User: The surface this binder covers is a patch of strands and loops on a beta/gamma crystallin 'Greek key' domain-containing protein from leotiomyceta.

Target sequence: MKISALAPIIALALAPSASAWRVYFYQLQNEEGPYITNSGPGGTGSRCHSVGSLNQKISSMRYYSDNAEGTTRCCIQLFDSPGCENFLGQSFCRNQFVNFDDIGMDNDVSSYKTICNPL

Starting binder: QQQQQQKQMMKQVYSMFERLMEGKMTEEEKKQFLKMIRDMKKQLKKQGGKDPRMRQYLDFLEFIEQALQQ

The two are predicted to dock like this:
Amino acid sequence: MKISALAPIIALALAPSASAWRVYFYQLQNEEGPYITNSGPGGTGSRCHSVGSLNQKISSMRYYSDNAEGTTRCCIQLFDSPGCENFLGQSFCRNQFVNFDDIGMDNDVSSYKTICNPL
Amino acid sequence: QQQQQQKQMMKQVYSMFERLMEGKMTEEEKKQFLKMIRDMKKQLKKQGGKDPRMRQYLDFLEFIEQALQQ
């Protein structure tokens, strides 16, 4: 029979967290070169995030705005300085790819955060 | 110069939205903000939707509008 006093907790420990947004930041245009990625749940959004070693070196982004269930929309805001200072004037609210040179933001991003609402 | 005006406009919108998120807007201020958002959407739509930056602006304004109506 089963190992008596030991609960089989770990085999069922964690369902994957539902993600409401995901971003990829790439050093080069067209999703090339070194990159970072992050994701998070919905709610009201995320805290401020650094782009780390890609500070002021990001040329393209792939962004995913909605959770799989389609119940939450999240926009990502991009900032020219660490700590989410100096908003760059662009917020992205749908699944999309962007080459930042096309919108005058090449090598400008230093930090980001998301804001979310129910759909 | 039009691009620079649009960028400054969106920075102002973001600043006002931060005030909303911090709970610093009265109900009257929220009504005025909603009217401003709707007017800006109309103005941007009349300028045409060929500029890829315009899509991002409109998407964000619509996001804020929906938040203000909830």

How do the two meet?

Reply: The binder lays its first and third helices across the target, mainly over Asn86 to Gln96 and the strand from Lys113 to Pro118. Every structure and outcome here comes from computer prediction, with nothing measured in a lab. Each candidate is compared with the working design, the best so far.

User: What does changing binder arginine 53 to glutamine do? In helix 3, it hydrogen-bonds to the backbone of target Asp102 and rests against Ile103.

Reply: Predicted affinity falls. Gln53 only grazes target Gln90 and Ile103, and the hydrogen bond is gone. The shorter side chain probably lacks the reach, so Arg53 stays.

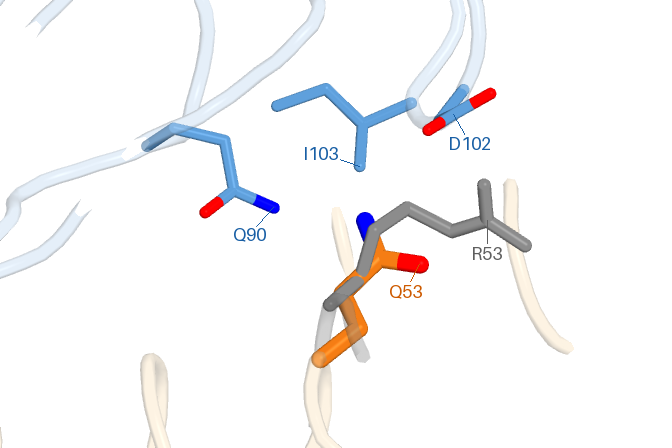
Arginine 53 to glutamine near target Gln90, Asp102 and Ile103, with the old side chain gray, the new one orange and target residues blue. The close-ups each come from a single predicted structure, whose polar contacts are dashed; the description keeps to bonds found in a majority of the models.

User: Suppose that substitution comes with lysine 11 to arginine. Lys11, in helix 1, hydrogen-bonds to target Asn86 and lies against Phe87.

Reply: The pair is predicted to be harmful and is dropped. Arg11 stays against Phe87 but bonds to its backbone in place of Asn86, while Gln53 touches Ile103. The glutamine could account for the loss, leaving the effect of Arg11 unclear.

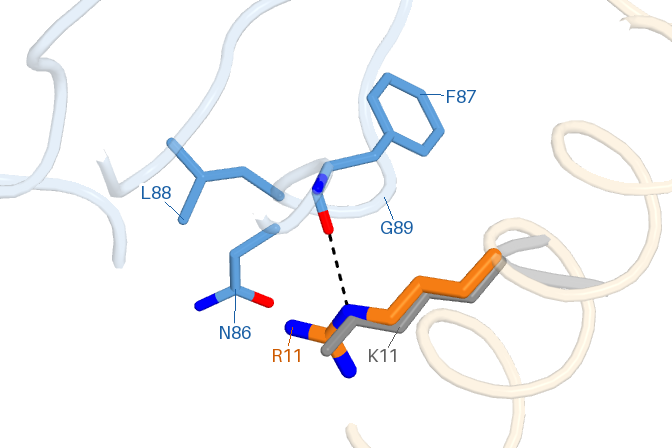
Lysine 11 to arginine beside target Asn86, Phe87, Leu88 and Gly89.

User: What about phenylalanine 63 to leucine? That helix 3 ring sits against target Arg73, Cys75, Ile115, Cys116 and Asn117.

Reply: This candidate is a poorer predicted binder, so Phe63 remains. Leu63 keeps Cys75, Ile115 and Asn117 and gains a backbone hydrogen bond to Asn117, but loses Arg73 and Cys116. A branched side chain likely covers this patch less well than a flat ring.

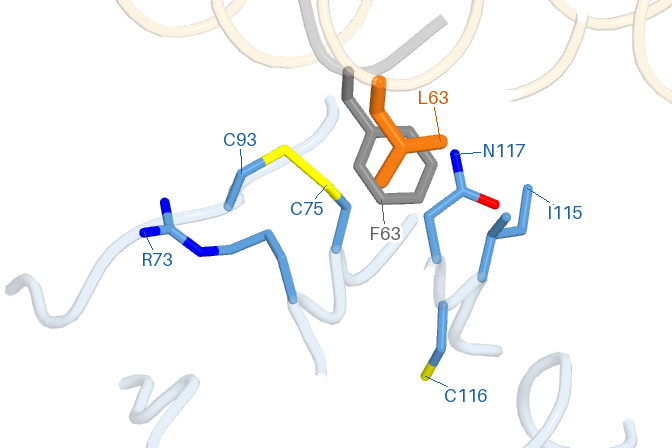
Phenylalanine 63 to leucine among target Arg73, Cys75, Cys93 and Ile115 to Asn117.

User: And arginine 53 to phenylalanine with phenylalanine 63 to tyrosine? The old residues reach target Asp102 and Ile103, and the patch around Cys75, respectively.

Reply: Predicted affinity falls sharply, and neither is kept. The binder has no reliable modelled position, so there are no new contacts to read, and this pair alone cannot show which substitution is responsible.

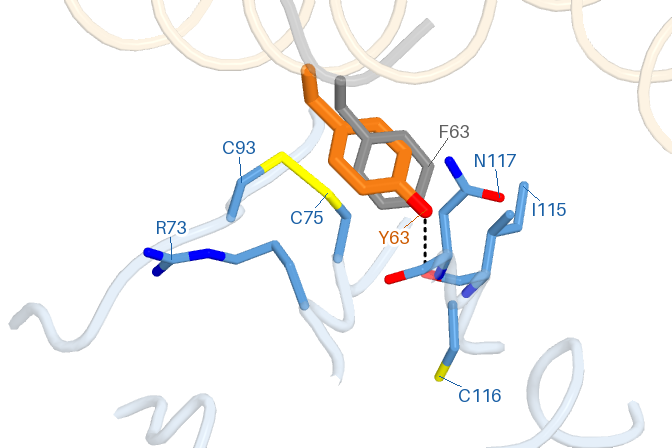
Phenylalanine 63 to tyrosine near target Arg73, Cys75, Cys93 and Ile115 to Asn117.

User: Target Arg73 is among the ring's neighbours. How does phenylalanine 63 to glutamate fare?

Reply: It is predicted to be very harmful, and is discarded. The placement of the binder becomes uncertain. Despite the nearby positive charge, a carboxylate is probably costly to bury against target Cys75 and Ile115.

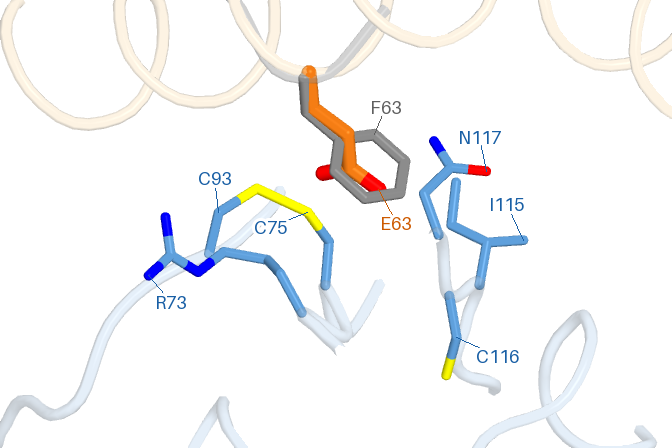
Phenylalanine 63 to glutamate, overlaid on the earlier design's pose, near target Arg73, Cys75 and Ile115.

User: What about phenylalanine 63 to tyrosine alone, on that same patch?

Reply: This is predicted to be harmless, with no clear gain, so Phe63 stays. Tyr63 lies against target Arg73, Cys75, Cys93 and Asn117, and hydrogen-bonds to Asn117 and the backbones of Arg73, Ile115 and Asn117. Those bonds may only repay the cost of removing water from polar groups. The result also points to Phe53 as the likely problem in the earlier pair.

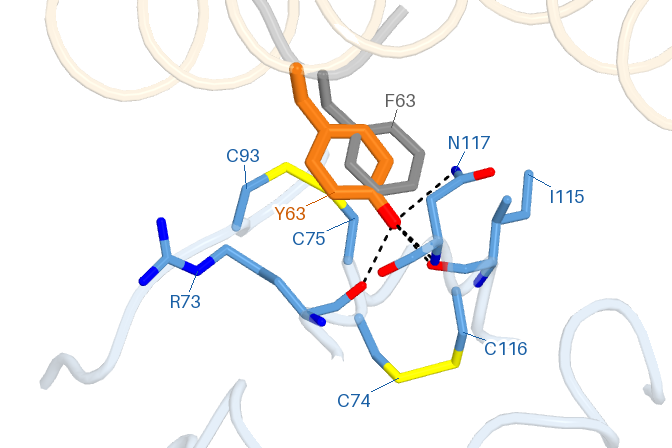
Phenylalanine 63 to tyrosine beside target Arg73 to Cys75, Cys93 and Ile115 to Asn117.

User: Further along helix 3, Ala67 just brushes target Asn117. What happens with alanine 67 to methionine?

Reply: Predicted affinity holds about level, and the working design keeps alanine. Met67 settles against Asn117, but a greasy side chain on a polar residue at the interface's edge probably adds little.

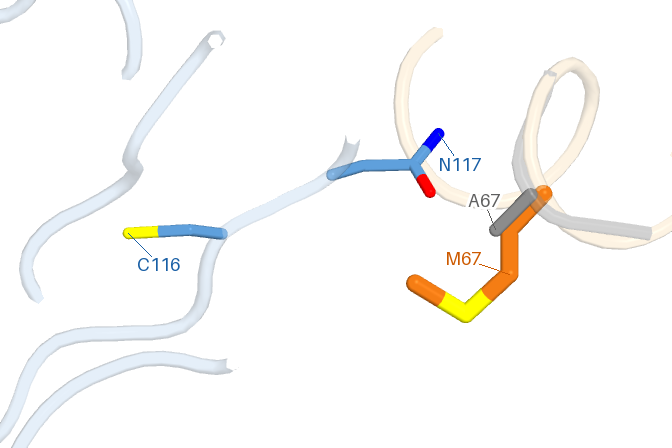
Alanine 67 to methionine beside target Cys116 and Asn117.

User: Next is tyrosine 14 to alanine, in helix 1. The tyrosine contacts target Gln77, Phe79 and Phe87 and hydrogen-bonds to Lys113.

Reply: The candidate is a better predicted binder and becomes the working design. Ala14 keeps only Phe87, while binder Lys7 now meets target Leu88 and binder Pro52 meets target Ile103. The lost contacts do not explain a gain, though removing the bulky ring may let the helices settle more comfortably.

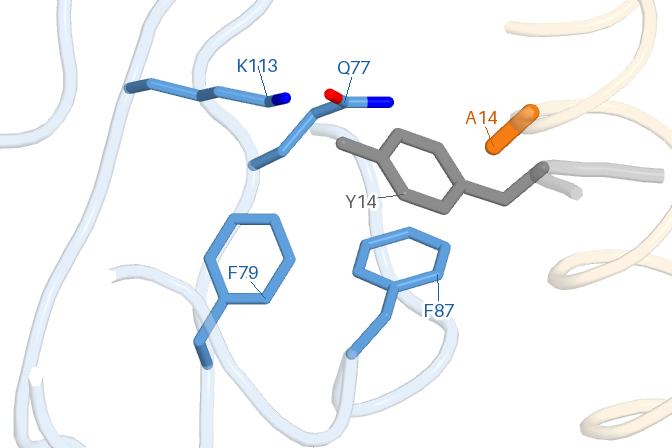
Tyrosine 14 to alanine facing target Gln77, Phe79, Phe87 and Lys113.

User: With Ala14 in place, what about tyrosine 57 to leucine plus glutamine 70 to lysine? Tyr57, in helix 3, hydrogen-bonds to target Gln90, and the terminal Gln70 to the backbone of target Pro118.

Reply: Predicted affinity falls a long way, so both are rejected. Leu57 makes only faint contact with target Gly89 and Gln90, whereas Lys70 bonds to the backbones of Pro118 and Leu119. Losing the tyrosine's grip on Gln90 is a plausible cause, but neither substitution is tested alone.

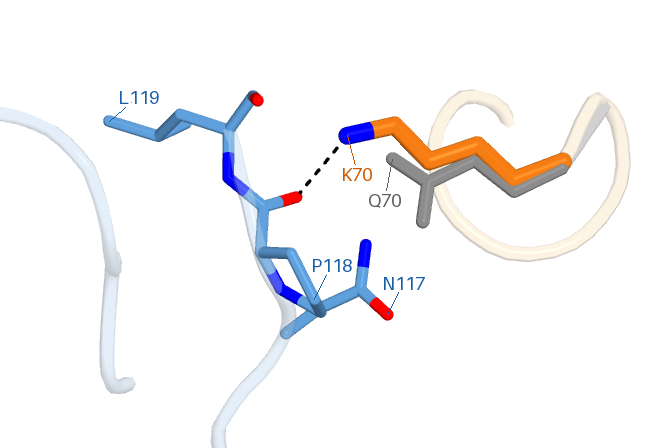
Glutamine 70 to lysine near target Asn117, Pro118 and Leu119.

User: Arg53 now lies against target Gln90 and Ile103. How does arginine 53 to glutamine do in this setting?

Reply: It is again predicted to be harmful, and arginine stays. Gln53 holds Gln90 but loses Ile103, and binder Lys11 loses its bond to target Asn86. Since Arg53 has no Asp102 bond here, its length may matter more than that bond.

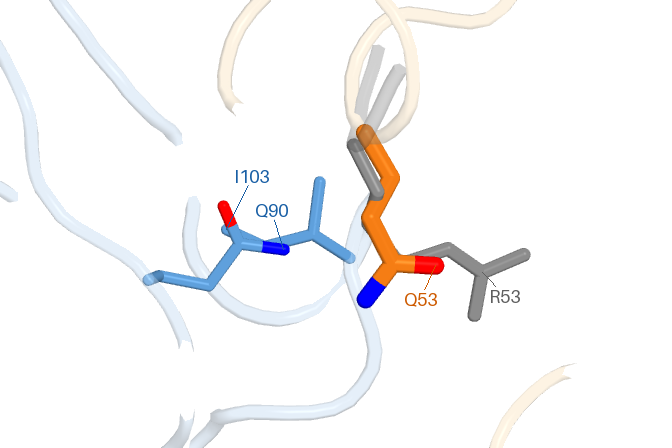
Arginine 53 to glutamine beside target Gln90 and Ile103.

User: What about aspartate 59 to serine? This helix 3 residue rests against target Arg94 and forms a salt bridge with it.

Reply: The result is a poorer predicted binder, so Asp59 is retained. Ser59 scarcely reaches target Cys93 and no longer engages Arg94. Being short and neutral, it cannot pair with the positive charge, which likely explains the loss.

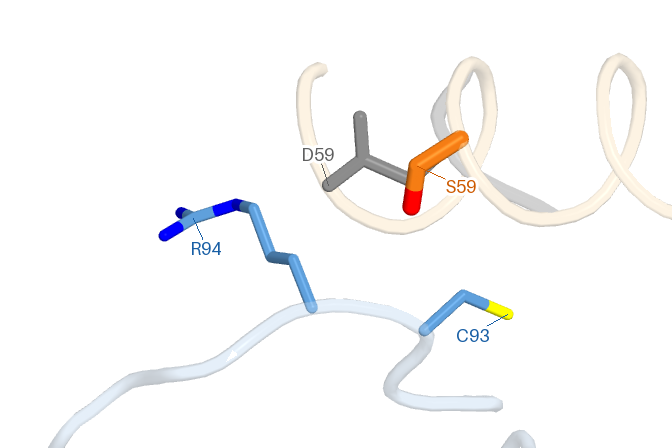
Aspartate 59 to serine near target Cys93 and Arg94.

User: And aspartate 59 to glutamine with methionine 10 to tyrosine? Besides the bridge to Arg94, this involves helix 1, where Met10 lies on target Gly89.

Reply: Predicted affinity falls, and the pair is set aside. Gln59 touches Arg94 and hydrogen-bonds to target Gln96, but makes no salt bridge. Tyr10 only skims target Phe87 and Gly89, and binder Lys11 and Ala14 lose Phe87. The missing charge, a displaced helix 1, or both could be responsible.

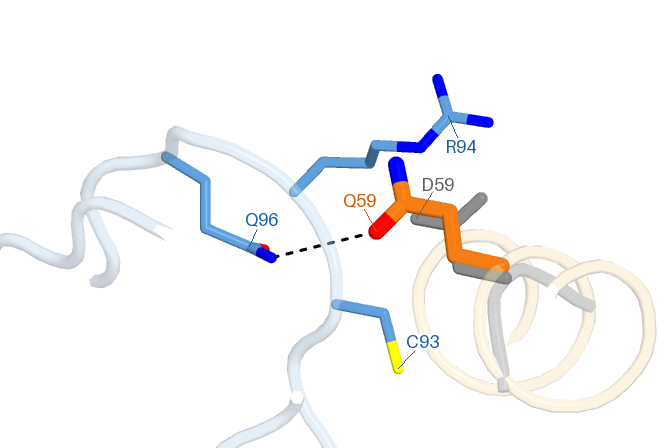
Aspartate 59 to glutamine near target Cys93, Arg94 and Gln96.

User: Consider aspartate 59 to proline with phenylalanine 63 to methionine. One partners target Arg94, and the other covers the Cys75 patch, which now includes Cys93.

Reply: Together they are predicted to be very harmful, and neither is adopted. No dependable binding arrangement emerges. Proline removes the charge and tends to disrupt helices, while methionine lacks a ring, so either may contribute.

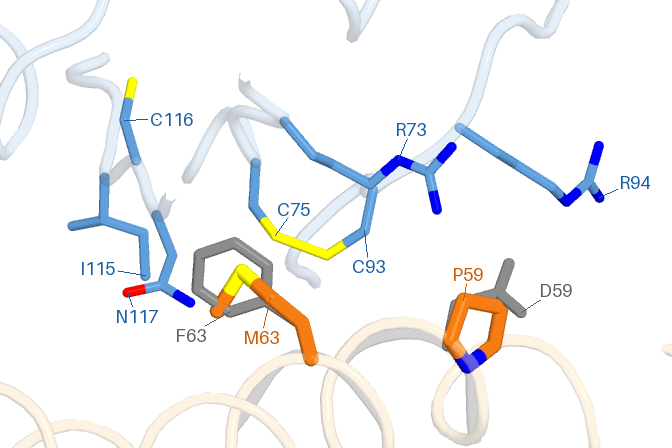
Aspartate 59 to proline and phenylalanine 63 to methionine, overlaid on the earlier design's pose, near target Cys75, Arg94 and Ile115.

User: What does phenylalanine 63 to leucine do with Ala14 present? The ring touches target Arg73, Cys75, Cys93 and Ile115 to Asn117.

Reply: This is a much poorer predicted binder, so Phe63 stays. Leu63 retains Arg73, Cys75 and Asn117 but gives up Cys93, Ile115 and Cys116. That again suggests the patch needs the breadth of an aromatic ring.

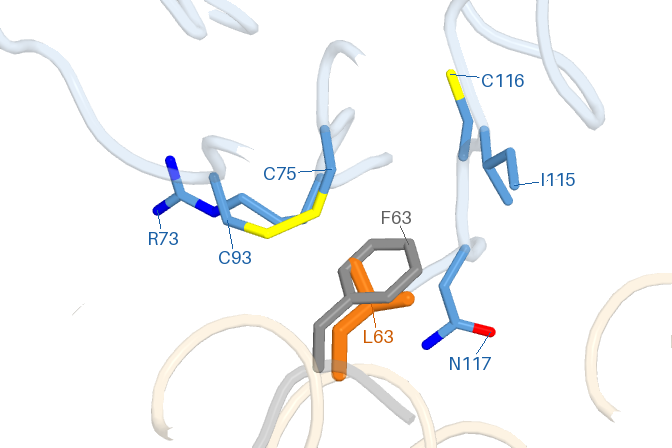
Phenylalanine 63 to leucine facing target Arg73, Cys75, Cys93 and Ile115 to Asn117.

User: How about methionine 21 to arginine with glutamine 56 to asparagine? Met21, in helix 1, has no consistent target contact. Gln56, in helix 3, rests on target Phe92 and hydrogen-bonds to Gln96.

Reply: Predicted affinity rises, and both enter the working design. Arg21 lies against target Thr44 and hydrogen-bonds to Asn117 and the backbones of Thr44 and Cys116. Asn56 keeps the old contacts and adds a bond to target Gln90. Arginine's long reach and asparagine's compact amide both seem to suit these polar sites, but the credit cannot be divided.

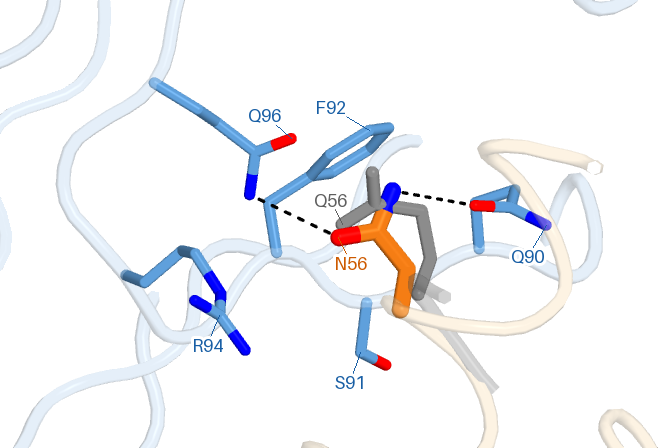
Glutamine 56 to asparagine among target Gln90, Ser91, Phe92, Arg94 and Gln96.

User: From there, what about asparagine 56 to arginine with aspartate 59 to proline? The old residues engage target Gln90, Phe92 and Gln96, and Arg94, respectively.

Reply: Predicted affinity falls steeply, and the working design stands. The binder's position is too uncertain to assign contacts. Proline may distort helix 3, and Arg56 would put positive charge near target Arg94 just as its acidic partner disappears.

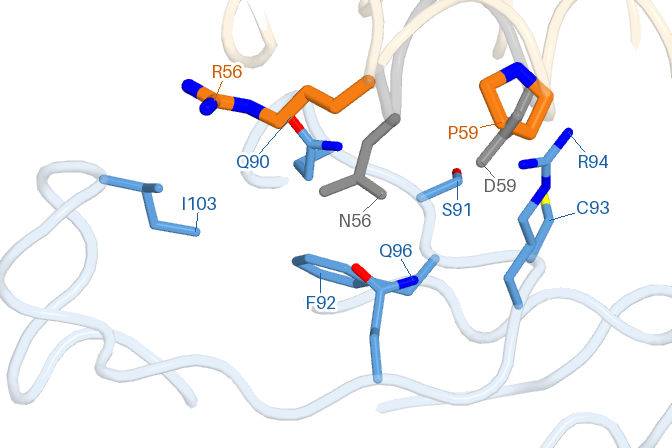
Asparagine 56 to arginine and aspartate 59 to proline near target Gln90, Phe92, Arg94 and Gln96.

User: In helix 1, Phe17 lies on target Ile115 and Glu18 forms a salt bridge with target Lys113. What about phenylalanine 17 to glycine with glutamate 18 to isoleucine?

Reply: The combination is predicted to be harmful and is not carried forward. Gly17 has no lasting contact, and Ile18 merely grazes Lys113. Lost packing, the lost charge pair and glycine's tendency to loosen helices could each play a part.

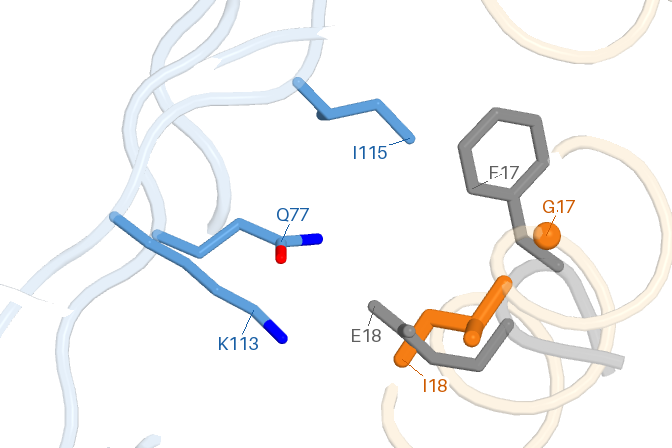
Phenylalanine 17 to glycine and glutamate 18 to isoleucine near target Gln77, Lys113 and Ile115.

User: And methionine 10 to tyrosine with tyrosine 57 to threonine? Met10 sits on target Gly89, while Tyr57 rests against target Gln90 and hydrogen-bonds to it.

Reply: That candidate is a poorer predicted binder and is dropped. Tyr10 spreads over target Phe87 and Gly89 to Ser91, bonding to the Ser91 backbone, but Thr57 hardly reaches Gln90. Binder Lys11 and Ala14 again lose Phe87, so the new ring may displace its neighbours, although the shortened residue 57 could also explain the result.

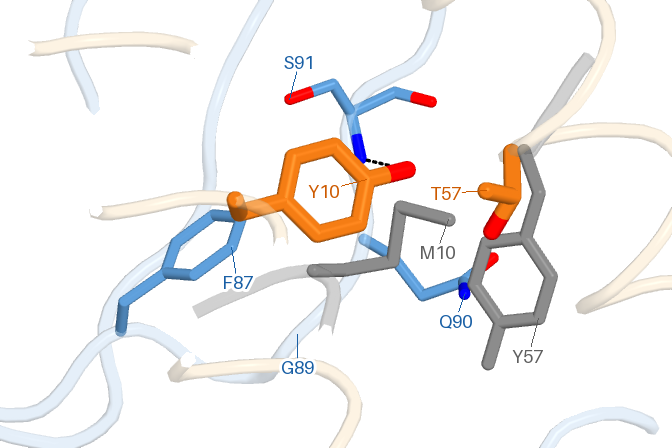
Methionine 10 to tyrosine and tyrosine 57 to threonine near target Phe87, Gly89, Gln90 and Ser91.

User: Which design comes out best overall?

Reply: The one combining tyrosine 14 to alanine, methionine 21 to arginine and glutamine 56 to asparagine. It is a better predicted binder than the start, with a confidently modelled interface.

Final binder: QQQQQQKQMMKQVASMFERLREGKMTEEEKKQFLKMIRDMKKQLKKQGGKDPRMRNYLDFLEFIEQALQQ

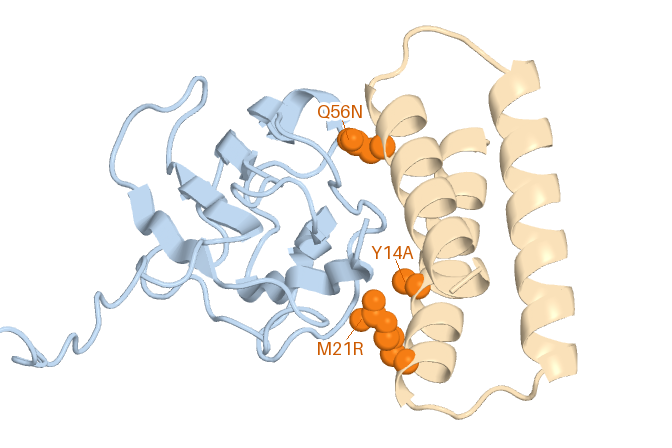
The final complex, with the target pale blue, the binder pale orange and side chains that differ from the start as orange spheres.

User: So what does this target want from a binder?

Reply: On helix 3, the predictions favor an aromatic ring at 63, phenylalanine or tyrosine, over target Cys75 and its neighbours. They also favor aspartate at 59 opposite target Arg94 and a long arginine at 53 reaching target Ile103. On helix 1, small alanine is preferred to tyrosine at 14.

Evidence from paired substitutions is less certain. It favors binder Arg21 reaching target Thr44, Cys116 and Asn117, together with Asn56 bonding to target Gln90 and Gln96. It also supports keeping binder Tyr57 on target Gln90, Met10 on Gly89, Phe17 on Ile115 and Glu18 opposite Lys113.

The predictions argue against leucine or glutamate at 63, glutamine at 53, losing the negative charge at 59, and combinations that put proline into helix 3. Extra contacts alone, as with Tyr63 or Met67, need not raise predicted affinity.